Swapping side chains on a nanobody against a Pontibacillus globin-sensor domain

The starting design is a 113-residue nanobody that sits against a mostly helical surface of its target, a globin-sensor domain-containing protein from Pontibacillus. All structures and binding outcomes here come from computer prediction, not measurement.

Target sequence: MFTTMMKDETIQHVYSSFLEKYPKLLSIYDQEKLEHIRQDTLYHIEHLEAASEFRMDSIFFDYVKWTDSVLSSRGIKTELLIDCFTWIKEIMHIYKQHNKDQGYYTYLLDEGITILNSKVISEKSQ

Starting nanobody: QVQLVESGGGLVQPGRSLRLSCAASGYEYPAVYMAWYRQAPGKQRELVASIRLFRGPKYADSVKGRFTISRDNGKNTVYLQMNSLKPEDTAVYYCNVMFGKYWGQGTQVTVSS

A model of the two together, with the target as the first chain:
Amino acid sequence: MFTTMMKDETIQHVYSSFLEKYPKLLSIYDQEKLEHIRQDTLYHIEHLEAASEFRMDSIFFDYVKWTDSVLSSRGIKTELLIDCFTWIKEIMHIYKQHNKDQGYYTYLLDEGITILNSKVISEKSQ
Amino acid sequence: QVQLVESGGGLVQPGRSLRLSCAASGYEYPAVYMAWYRQAPGKQRELVASIRLFRGPKYADSVKGRFTISRDNGKNTVYLQMNSLKPEDTAVYYCNVMFGKYWGQGTQVTVSS
Repeated sequence: MFTTMMKDETIQHVYSSFLEKYPKLLSIYDQEKLEHIRQDTLYHIEHLEAASEFRMDSIFFDYVKWTDSVLSSRGIKTELLIDCFTWIKEIMHIYKQHNKDQGYYTYLLDEGITILNSKVISEKSQ
Repeated sequence: QVQLVESGGGLVQPGRSLRLSCAASGYEYPAVYMAWYRQAPGKQRELVASIRLFRGPKYADSVKGRFTISRDNGKNTVYLQMNSLKPEDTAVYYCNVMFGKYWGQGTQVTVSS
């Protein structure tokens, strides 16, 4: 499970990484949309935790498909969600010795990215 | 409880060097983000330099080439090597971790003849 400090640090790492990779987001997104980056990151963490707590991969995988569908309907590209998962996975390496679920979260994130990449490839062939 | 302790400030002549340190306690793992900010009287606090795990260091334009940020992950300590100091560098320097969440008390740097 993530501690409060781990959640806060992960959320800030993701947020800062978005602004570094996509500096135009500050000029395109209003304050509400920028805050959604933080809130969405928390939802991803909570679903990783739920999948671990209930020992059910499908909790996370069904969530991934659903959240991507919702975000896409709002004009948010699937690639941004892939970036988010990639940065969450990146920070998991720091928690390796401090979170017994780190390996499982990394697995879920890898498979989630695979699901999302399959959608991106399919959409480009249409 | 996260605590930040800065040291290394002082009064120096222009052209001299100082080295600031800041030790972060209350972490069981390396902090992802560590930074130095400064605030001169009557001015807003500004980023001087930052260093993140997984990324290279970043510097304010006014200090590039003169200042070097570094870190010791085993001690959760961030350093600022300040060379070729100018009167314009006079400020209280603050250590920061977690992207603005935790701040030190600050250390005064005064560059004056």

Residues are numbered sequentially along each chain, not by an antibody scheme. In the binder's CDR1, Tyr29 lies against target Met5, Met6, Ile94, Tyr95 and His98, while Tyr29 and the Val32 backbone hydrogen-bond to target Glu9. In CDR2, Leu53 and Phe54 cover target Ile94, and Arg52, Arg55 and Lys58 form salt bridges with target Glu20. In CDR3, Met98 and Phe99 rest along the target helix running from Asp8 to Ser16, and Lys101 pairs with target Asp8.

Each step makes one or more swaps in the parent, the best design so far, and is compared with it.

Step 1. What does Tyr29→Phe/Arg55→Tyr do? Result: Predicted affinity decreases, and the parent stays. The variant cannot be placed reliably, so only the old contacts offer clues. Phe29 lacks the hydroxyl for bonding to target Glu9. Tyr55 lacks the charge with which Arg55 pairs with target Glu20 and Glu90, a plausible cost beside these acids, though the swaps cannot be judged separately.

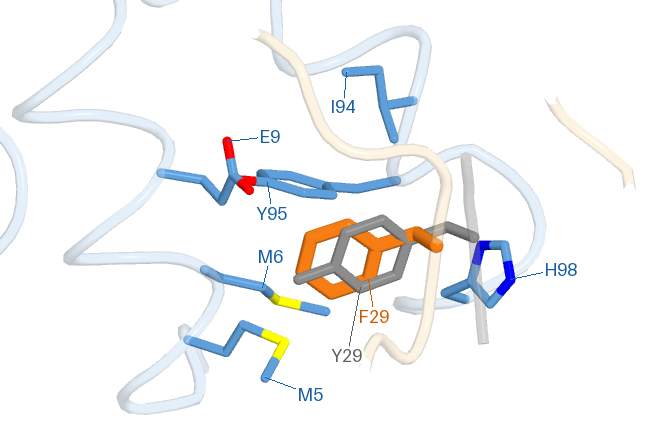
Tyr29→Phe near target Met5, Met6, Glu9, Ile94, Tyr95 and His98, with the old side chain gray, the new one orange and target residues blue. In every panel, a dashed line is a polar contact in that particular model; a bond that most other predictions lack is treated as absent in the text.

Step 2. How does Phe54→Trp/Arg55→Lys in CDR2 fare? Result: The modelled interaction gets much weaker, and the pair is dropped. No dependable pose emerges. Tryptophan may be too bulky where Phe54 meets target Glu90, Ile91 and Ile94. Lysine keeps the charge but lacks the broad guanidinium group with which Arg55 engages target Ser17, Glu20 and Glu90.

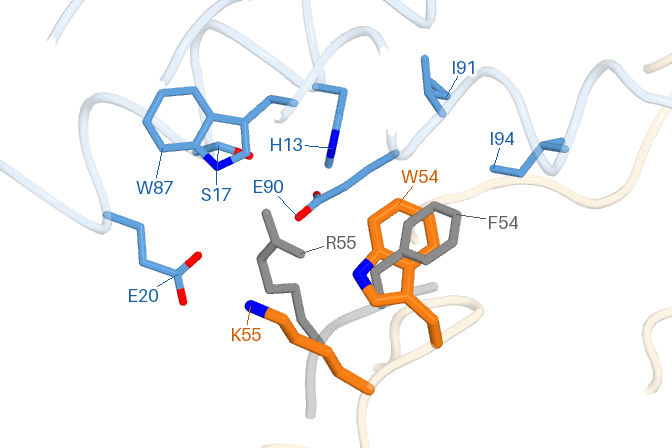
Phe54→Trp/Arg55→Lys beside target Ser17, Glu20, Glu90, Ile91 and Ile94.

Step 3. What follows from Met98→Gly in CDR3? Result: Predicted affinity increases, and this variant becomes the parent. Met98 lies against target Asp8 and Glu9, whereas glycine only grazes Glu9. Binder Tyr27 now packs against that glutamate and binder Tyr29 bonds to the backbone of target Met6, although binder Phe99 loses touch with target His13 and Ser16. Removing a long nonpolar side chain from beside the acids may let CDR1 settle more comfortably.

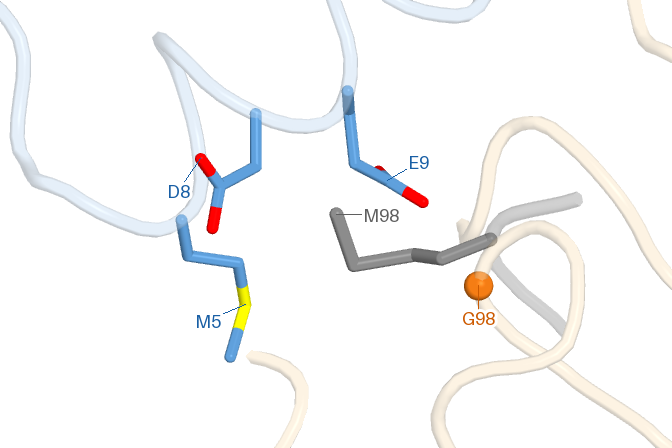
Met98→Gly next to target Met5, Asp8 and Glu9.

Step 4. What is the effect of Leu53→Ile in CDR2? Result: The swap is predicted to be neutral and is not kept. Either isomer rests on target Ile94, so this hydrophobic contact seems indifferent to where the side chain branches. A hydrogen bond appears between binder Arg52 and target His13, without evident benefit.

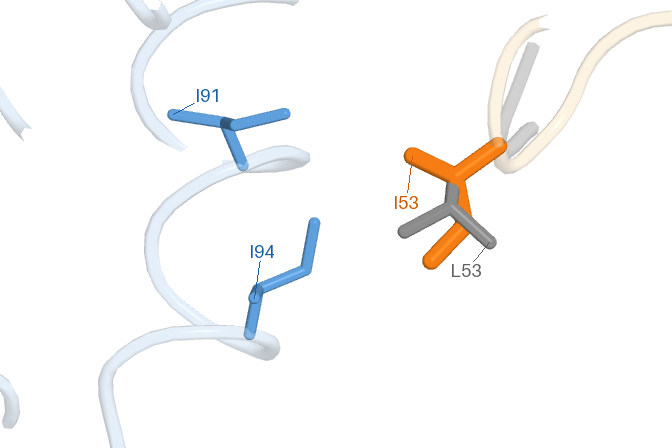
Leu53→Ile near target Ile91 and Ile94.

Step 5. How does Leu53→Tyr/Phe54→Leu/Phe99→Leu compare? Result: Predicted affinity is much lower, so the parent stands. Tyr53 still meets target Ile94, and Leu99 still meets target Gln12. The visible loss is at Leu54, which keeps target Glu90 but lets go of Ile91 and Ile94. Thinner hydrophobic cover is a likely cause, although the other swaps may contribute.

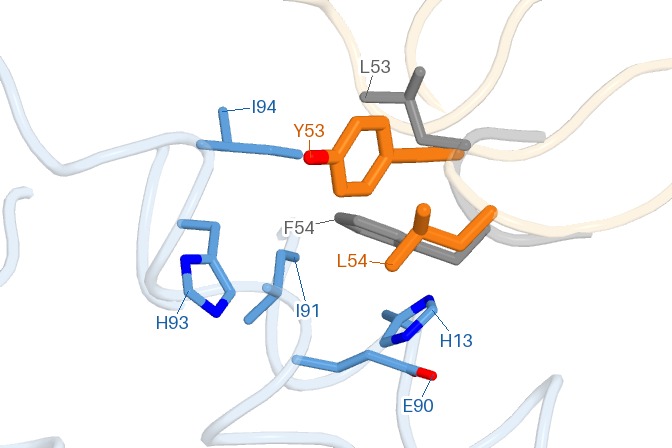
Leu53→Tyr/Phe54→Leu facing target His13, Glu90, Ile91 and Ile94.

Step 6. What comes of Arg52→Asn/Arg55→Lys in CDR2? Result: The pair is expected to reduce affinity and is set aside. Asn52 gives up the arginine's links to target Ser16 and Glu20 and merely brushes His13. Lys55 keeps the hydrogen bond to target Ser17 but forms no salt bridge with Glu20 or Glu90. Binder Val32 also slips off target His13. Positive charge alone seems insufficient at position 55, though that swap is not tested by itself.

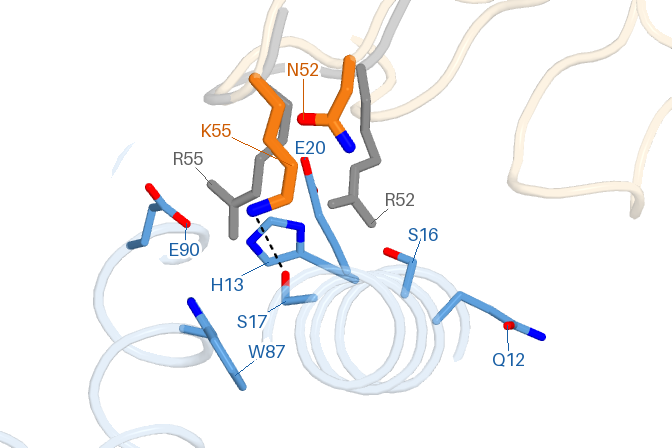
Arg52→Asn/Arg55→Lys among target His13, Ser16, Ser17, Glu20 and Glu90.

Step 7. What does Tyr29→Phe/Ala31→Pro/Tyr33→Arg do in CDR1? Result: The modelled interaction gets stronger, and all three swaps pass into the new parent. Phe29 loses the tyrosine's bond to the target Met6 backbone, but keeps its packing partners and adds target Glu9. Pro31 and Arg33, like their predecessors, hardly reach Glu9. Binder Glu28 gains a hydrogen bond to target Thr3 and packs against Thr3 and Met5. Proline may steady the loop, but no single swap can take the credit.

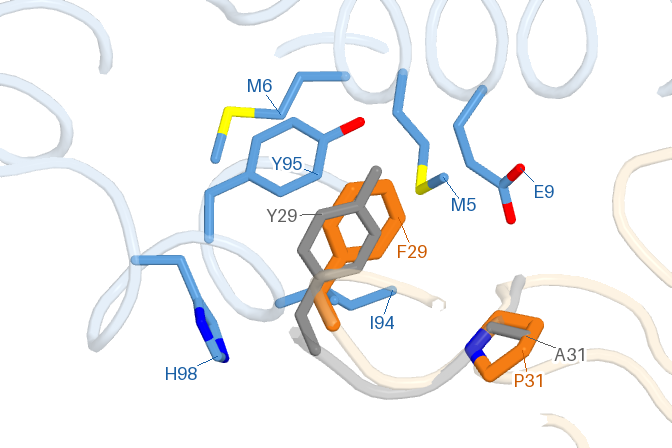
Tyr29→Phe/Ala31→Pro by target Met5, Met6, Glu9, Ile94, Tyr95 and His98.

Step 8. What happens with Pro31→Val/Phe54→Leu? Result: Predicted affinity decreases sharply, and neither swap is retained. Leu54 holds target Glu90 and Ile94 but misses His13 and Ile91, which the phenyl ring reaches. Val31 is as peripheral as the proline, yet binder Tyr27 loses its bond to target Glu9 and binder Glu28 leaves target Thr3. Both a smaller side chain at 54 and a shifted CDR1 could be responsible.

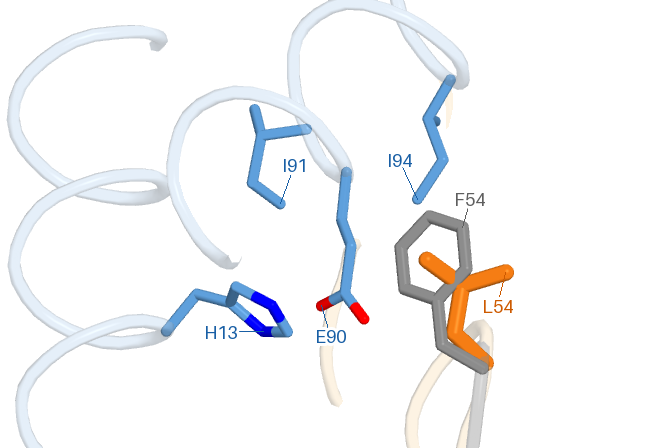
Phe54→Leu against target His13, Glu90, Ile91 and Ile94.

Step 9. How does Glu28→Leu/Phe29→Gln in CDR1 turn out? Result: It is predicted to be strongly deleterious, leaving the parent in place. Leu28 keeps the backbone bond to target His98 but loses Thr3 and Met5. Gln29 no longer touches target Met6, Glu9 or Ile94, and binder Phe99 also parts from Glu9. The polarity seems reversed from what the site suits, with a nonpolar group by the threonine and an amide on the hydrophobic patch.

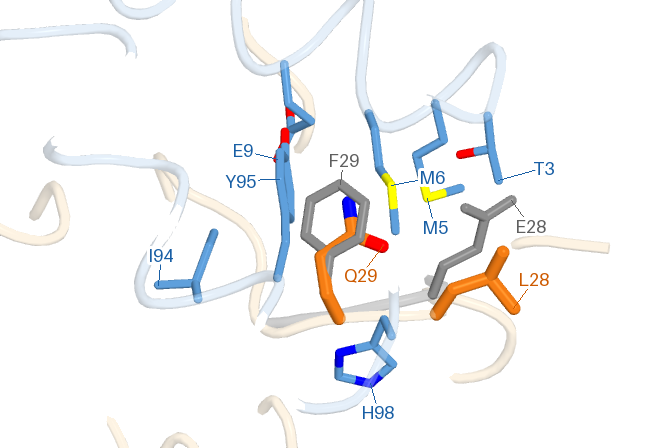
Glu28→Leu/Phe29→Gln near target Thr3, Met5, Met6, Ile94 and His98.

Step 10. What is the effect of Phe29→Trp/Gly98→Arg? Result: Predicted affinity is far lower, and the variant is discarded. Trp29 keeps the phenylalanine's partners and adds a hydrogen bond to target Glu9, while binder Arg98 gains a salt bridge with target Asp8. These gains do not explain the outcome. Binder Glu28 does lose target Thr3 and Met5, hinting that the added bulk displaces CDR1.

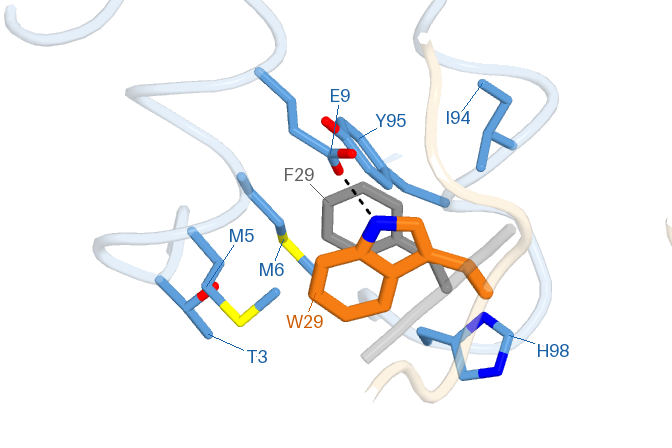
Phe29→Trp amid target Thr3, Met5, Met6, Glu9, Ile94, Tyr95 and His98.

Step 11. How does Glu28→Asp/Arg33→Lys in CDR1 compare? Result: The modelled interaction gets weaker, so the parent is unchanged. Both swaps preserve charge. Asp28 keeps the backbone bond to target His98 but, being shorter, apparently cannot reach Thr3 and Met5. Lys33 loses the arginine's faint contact with target Glu9, and binder Phe99 leaves Glu9 too. Reach may matter more than charge here.

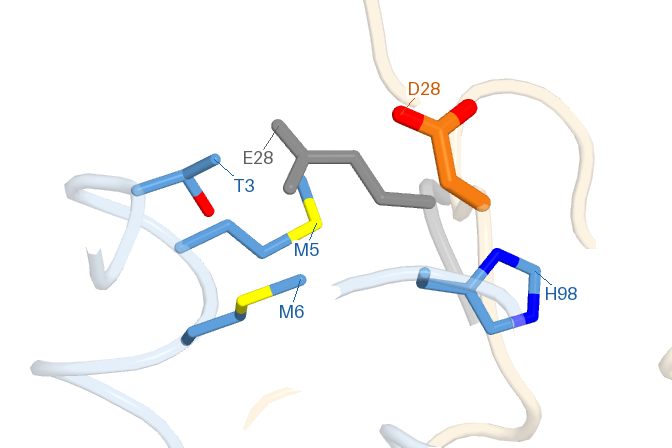
Glu28→Asp beside target Thr3, Met5, Met6 and His98.

Step 12. What does Leu53→Ile do in the current parent? Result: Predicted affinity is essentially unchanged, and leucine stays. As in step 4, either side chain packs against target Ile94, consistent with a spot that accepts both shapes.

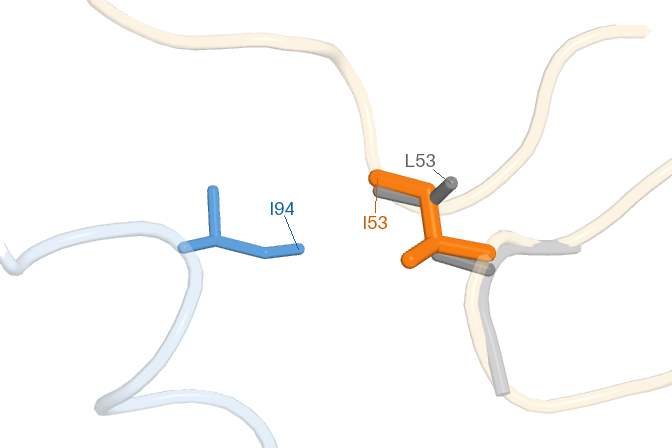
Leu53→Ile next to target Ile94.

Step 13. What follows from Tyr27→Pro/Pro30→Glu/Lys58→Tyr? Result: The trio is expected to reduce affinity greatly and is not adopted. Its placement on the target is uncertain. It removes Tyr27, which packs on target Met5 and bonds to Glu9, and the Lys58 salt bridge with target Glu20. Pro30 only skims target Ile94 and His98, but moving a proline within CDR1 could reshape the loop.

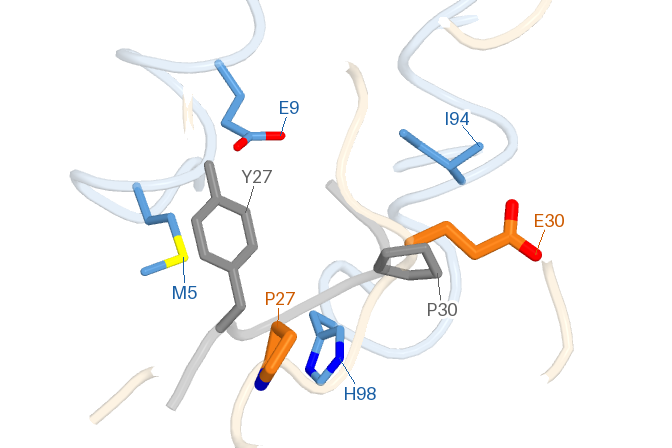
Tyr27→Pro/Pro30→Glu near target Met5, Glu9, Ile94 and His98.

Step 14. How does Arg52→Asn/Leu53→Ile in CDR2 fare? Result: The pair is predicted to be beneficial and gives the new parent. Ile53 stays on target Ile94. Asn52 makes no lasting contact, surrendering the arginine's hydrogen bonds to target His13 and Ser17 and its salt bridge with Glu20, so the contacts do not account for the gain. Since Leu53→Ile alone is neutral in step 12, the asparagine probably matters, perhaps by easing positive-charge crowding near binder Arg55 and Lys58. That would also point to Arg55→Lys as the trouble in step 6, albeit in a different parent.

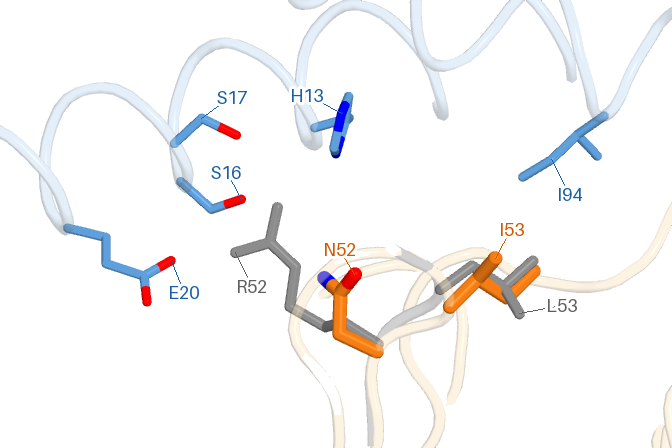
Arg52→Asn/Leu53→Ile facing target His13, Ser16, Ser17, Glu20 and Ile94.

Step 15. What comes of Glu28→Arg/Pro31→Phe/Arg55→Gln? Result: Predicted affinity decreases steeply, and the parent remains. With no trustworthy pose, any cause is conjecture. Neutral Gln55 cannot form salt bridges with target Glu20 and Glu90, Arg28 reverses the charge beside target Thr3, and Phe31 replaces a loop-restraining proline with a bulky ring.

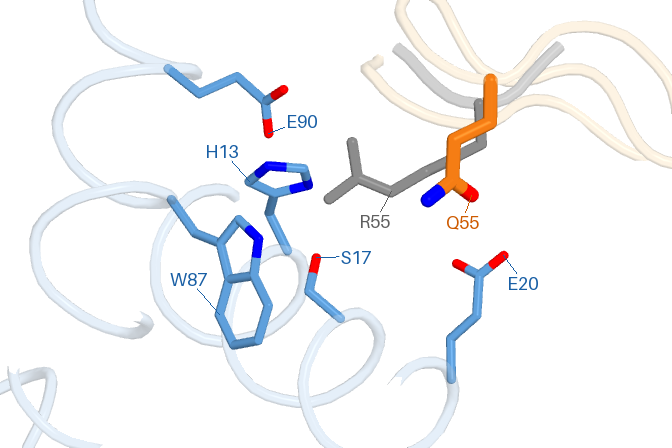
Arg55→Gln, overlaid on the parent's pose, near target Ser17, Glu20 and Glu90.

Step 16. What happens with Phe29→Lys/Arg55→Leu/Tyr102→Val? Result: The modelled interaction gets far weaker, and none of the swaps is kept. The binding arrangement is unresolved. Lys29 would bring charge to the patch around target Met6 and Ile94, while Leu55 would take it away from target Glu20 and Glu90, both likely mismatches. Binder Tyr102 in CDR3 has only a glancing contact with target Met5 to lose.

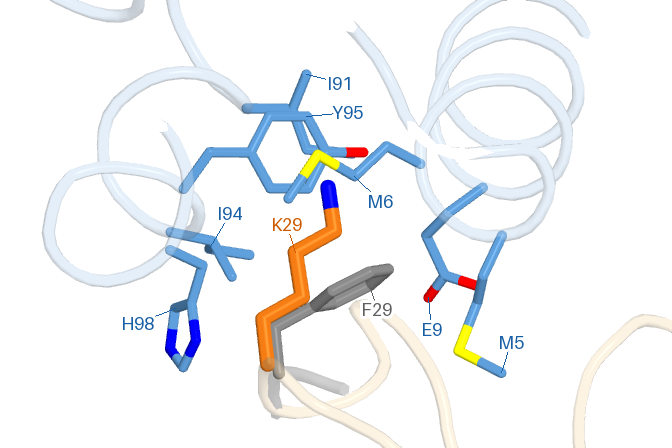
Phe29→Lys, overlaid on the parent's pose, among target Met5, Met6, Ile94, Tyr95 and His98.

Step 17. How does Tyr27→Asn/Phe54→Trp/Gly98→Arg turn out? Result: Predicted affinity is much lower, so the parent is retained. The variant finds no reliable position. Asn27 lacks the ring that lies on target Met5 and Glu9. Trp54 and binder Arg98 add bulk near target Ile91 and Glu9, respectively, and each also appears in an earlier large loss, though never alone.

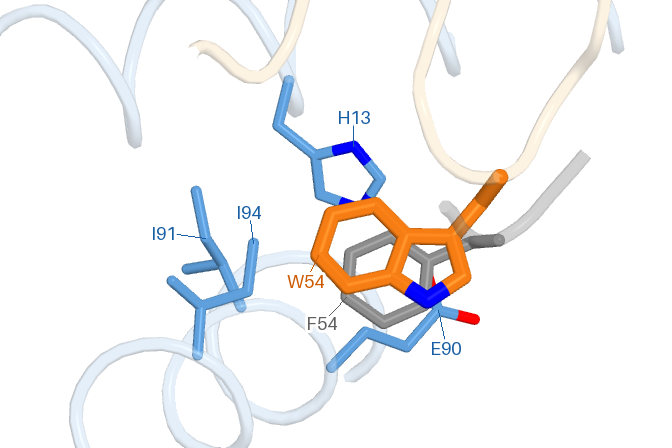
Phe54→Trp by target His13, Glu90, Ile91 and Ile94.

Step 18. What does Glu28→Val/Phe29→Gln/Val32→Pro do in CDR1? Result: It is predicted to be highly deleterious and is dropped. No convincing pose is obtained. Val28 has no side-chain group to bond with target Thr3, and Gln29 removes the ring from the hydrophobic patch. Proline has no backbone NH, so it probably forfeits the Val32 bond to target Glu9, and may disturb its packing on target His13, Ile91 and Ile94.

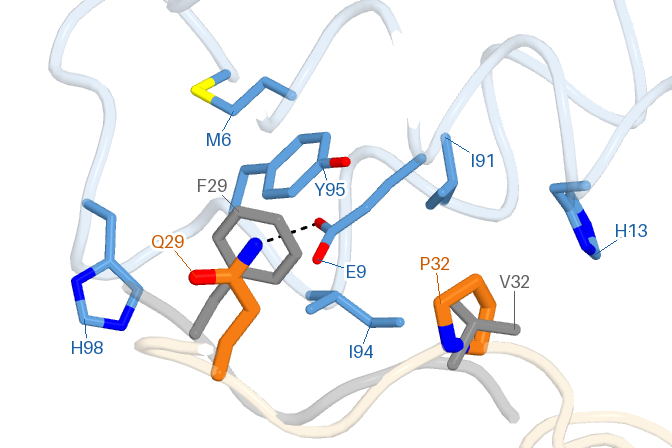
Phe29→Gln/Val32→Pro near target Met6, Glu9, His13, Ile91 and Ile94.

The best design overall comes from step 14 and carries Tyr29→Phe/Ala31→Pro/Tyr33→Arg/Arg52→Asn/Leu53→Ile/Met98→Gly. Its predicted affinity is far higher than that of the starting design, and its interface is modelled with confidence.

Final nanobody: QVQLVESGGGLVQPGRSLRLSCAASGYEFPPVRMAWYRQAPGKQRELVASINIFRGPKYADSVKGRFTISRDNGKNTVYLQMNSLKPEDTAVYYCNVGFGKYWGQGTQVTVSS

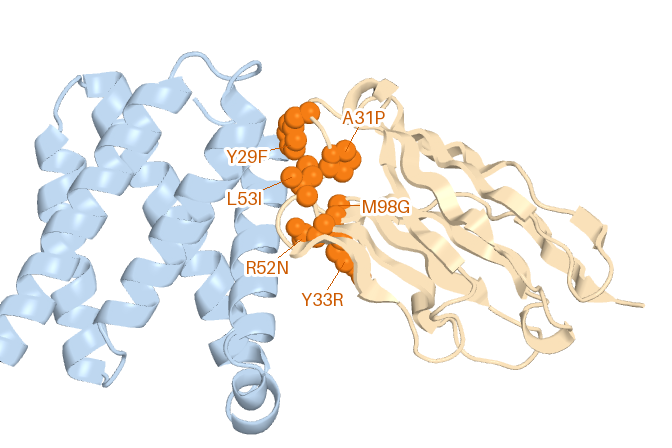
The whole final complex, with the target pale blue, the binder pale orange and side chains that differ from the start as orange spheres.

What does this target want from a binder? The predictions favor a hydrophobic core with polar anchors around it. Binder Phe29 covers target Met5, Met6, Ile94, Tyr95 and His98, while binder Val32 and Phe54 share target His13, Ile91 and Ile94. Leucine or isoleucine serves at binder position 53, and binder Phe99 lies along the target helix from Glu9 to Ser16.

Around that core, the favored design uses Tyr27 and the Val32 backbone to hydrogen-bond with target Glu9, and a full-length Glu28 to reach target Thr3. It meets the target's acids with Arg55 at Glu20 and Glu90, Lys58 at Glu20, and Lys101 at Asp8. More contact is not always preferred: binder Gly98 and Asn52 belong to improved designs despite touching less than the residues they replace.

The predictions argue against replacing Arg55, even with lysine, against tryptophan or leucine at binder position 54, and against tryptophan, glutamine or lysine at 29. They also disfavor changing Tyr27 or Glu28, or putting arginine at binder position 98. All these warnings rest on combined swaps, so they describe recurring patterns rather than the cost of any single change.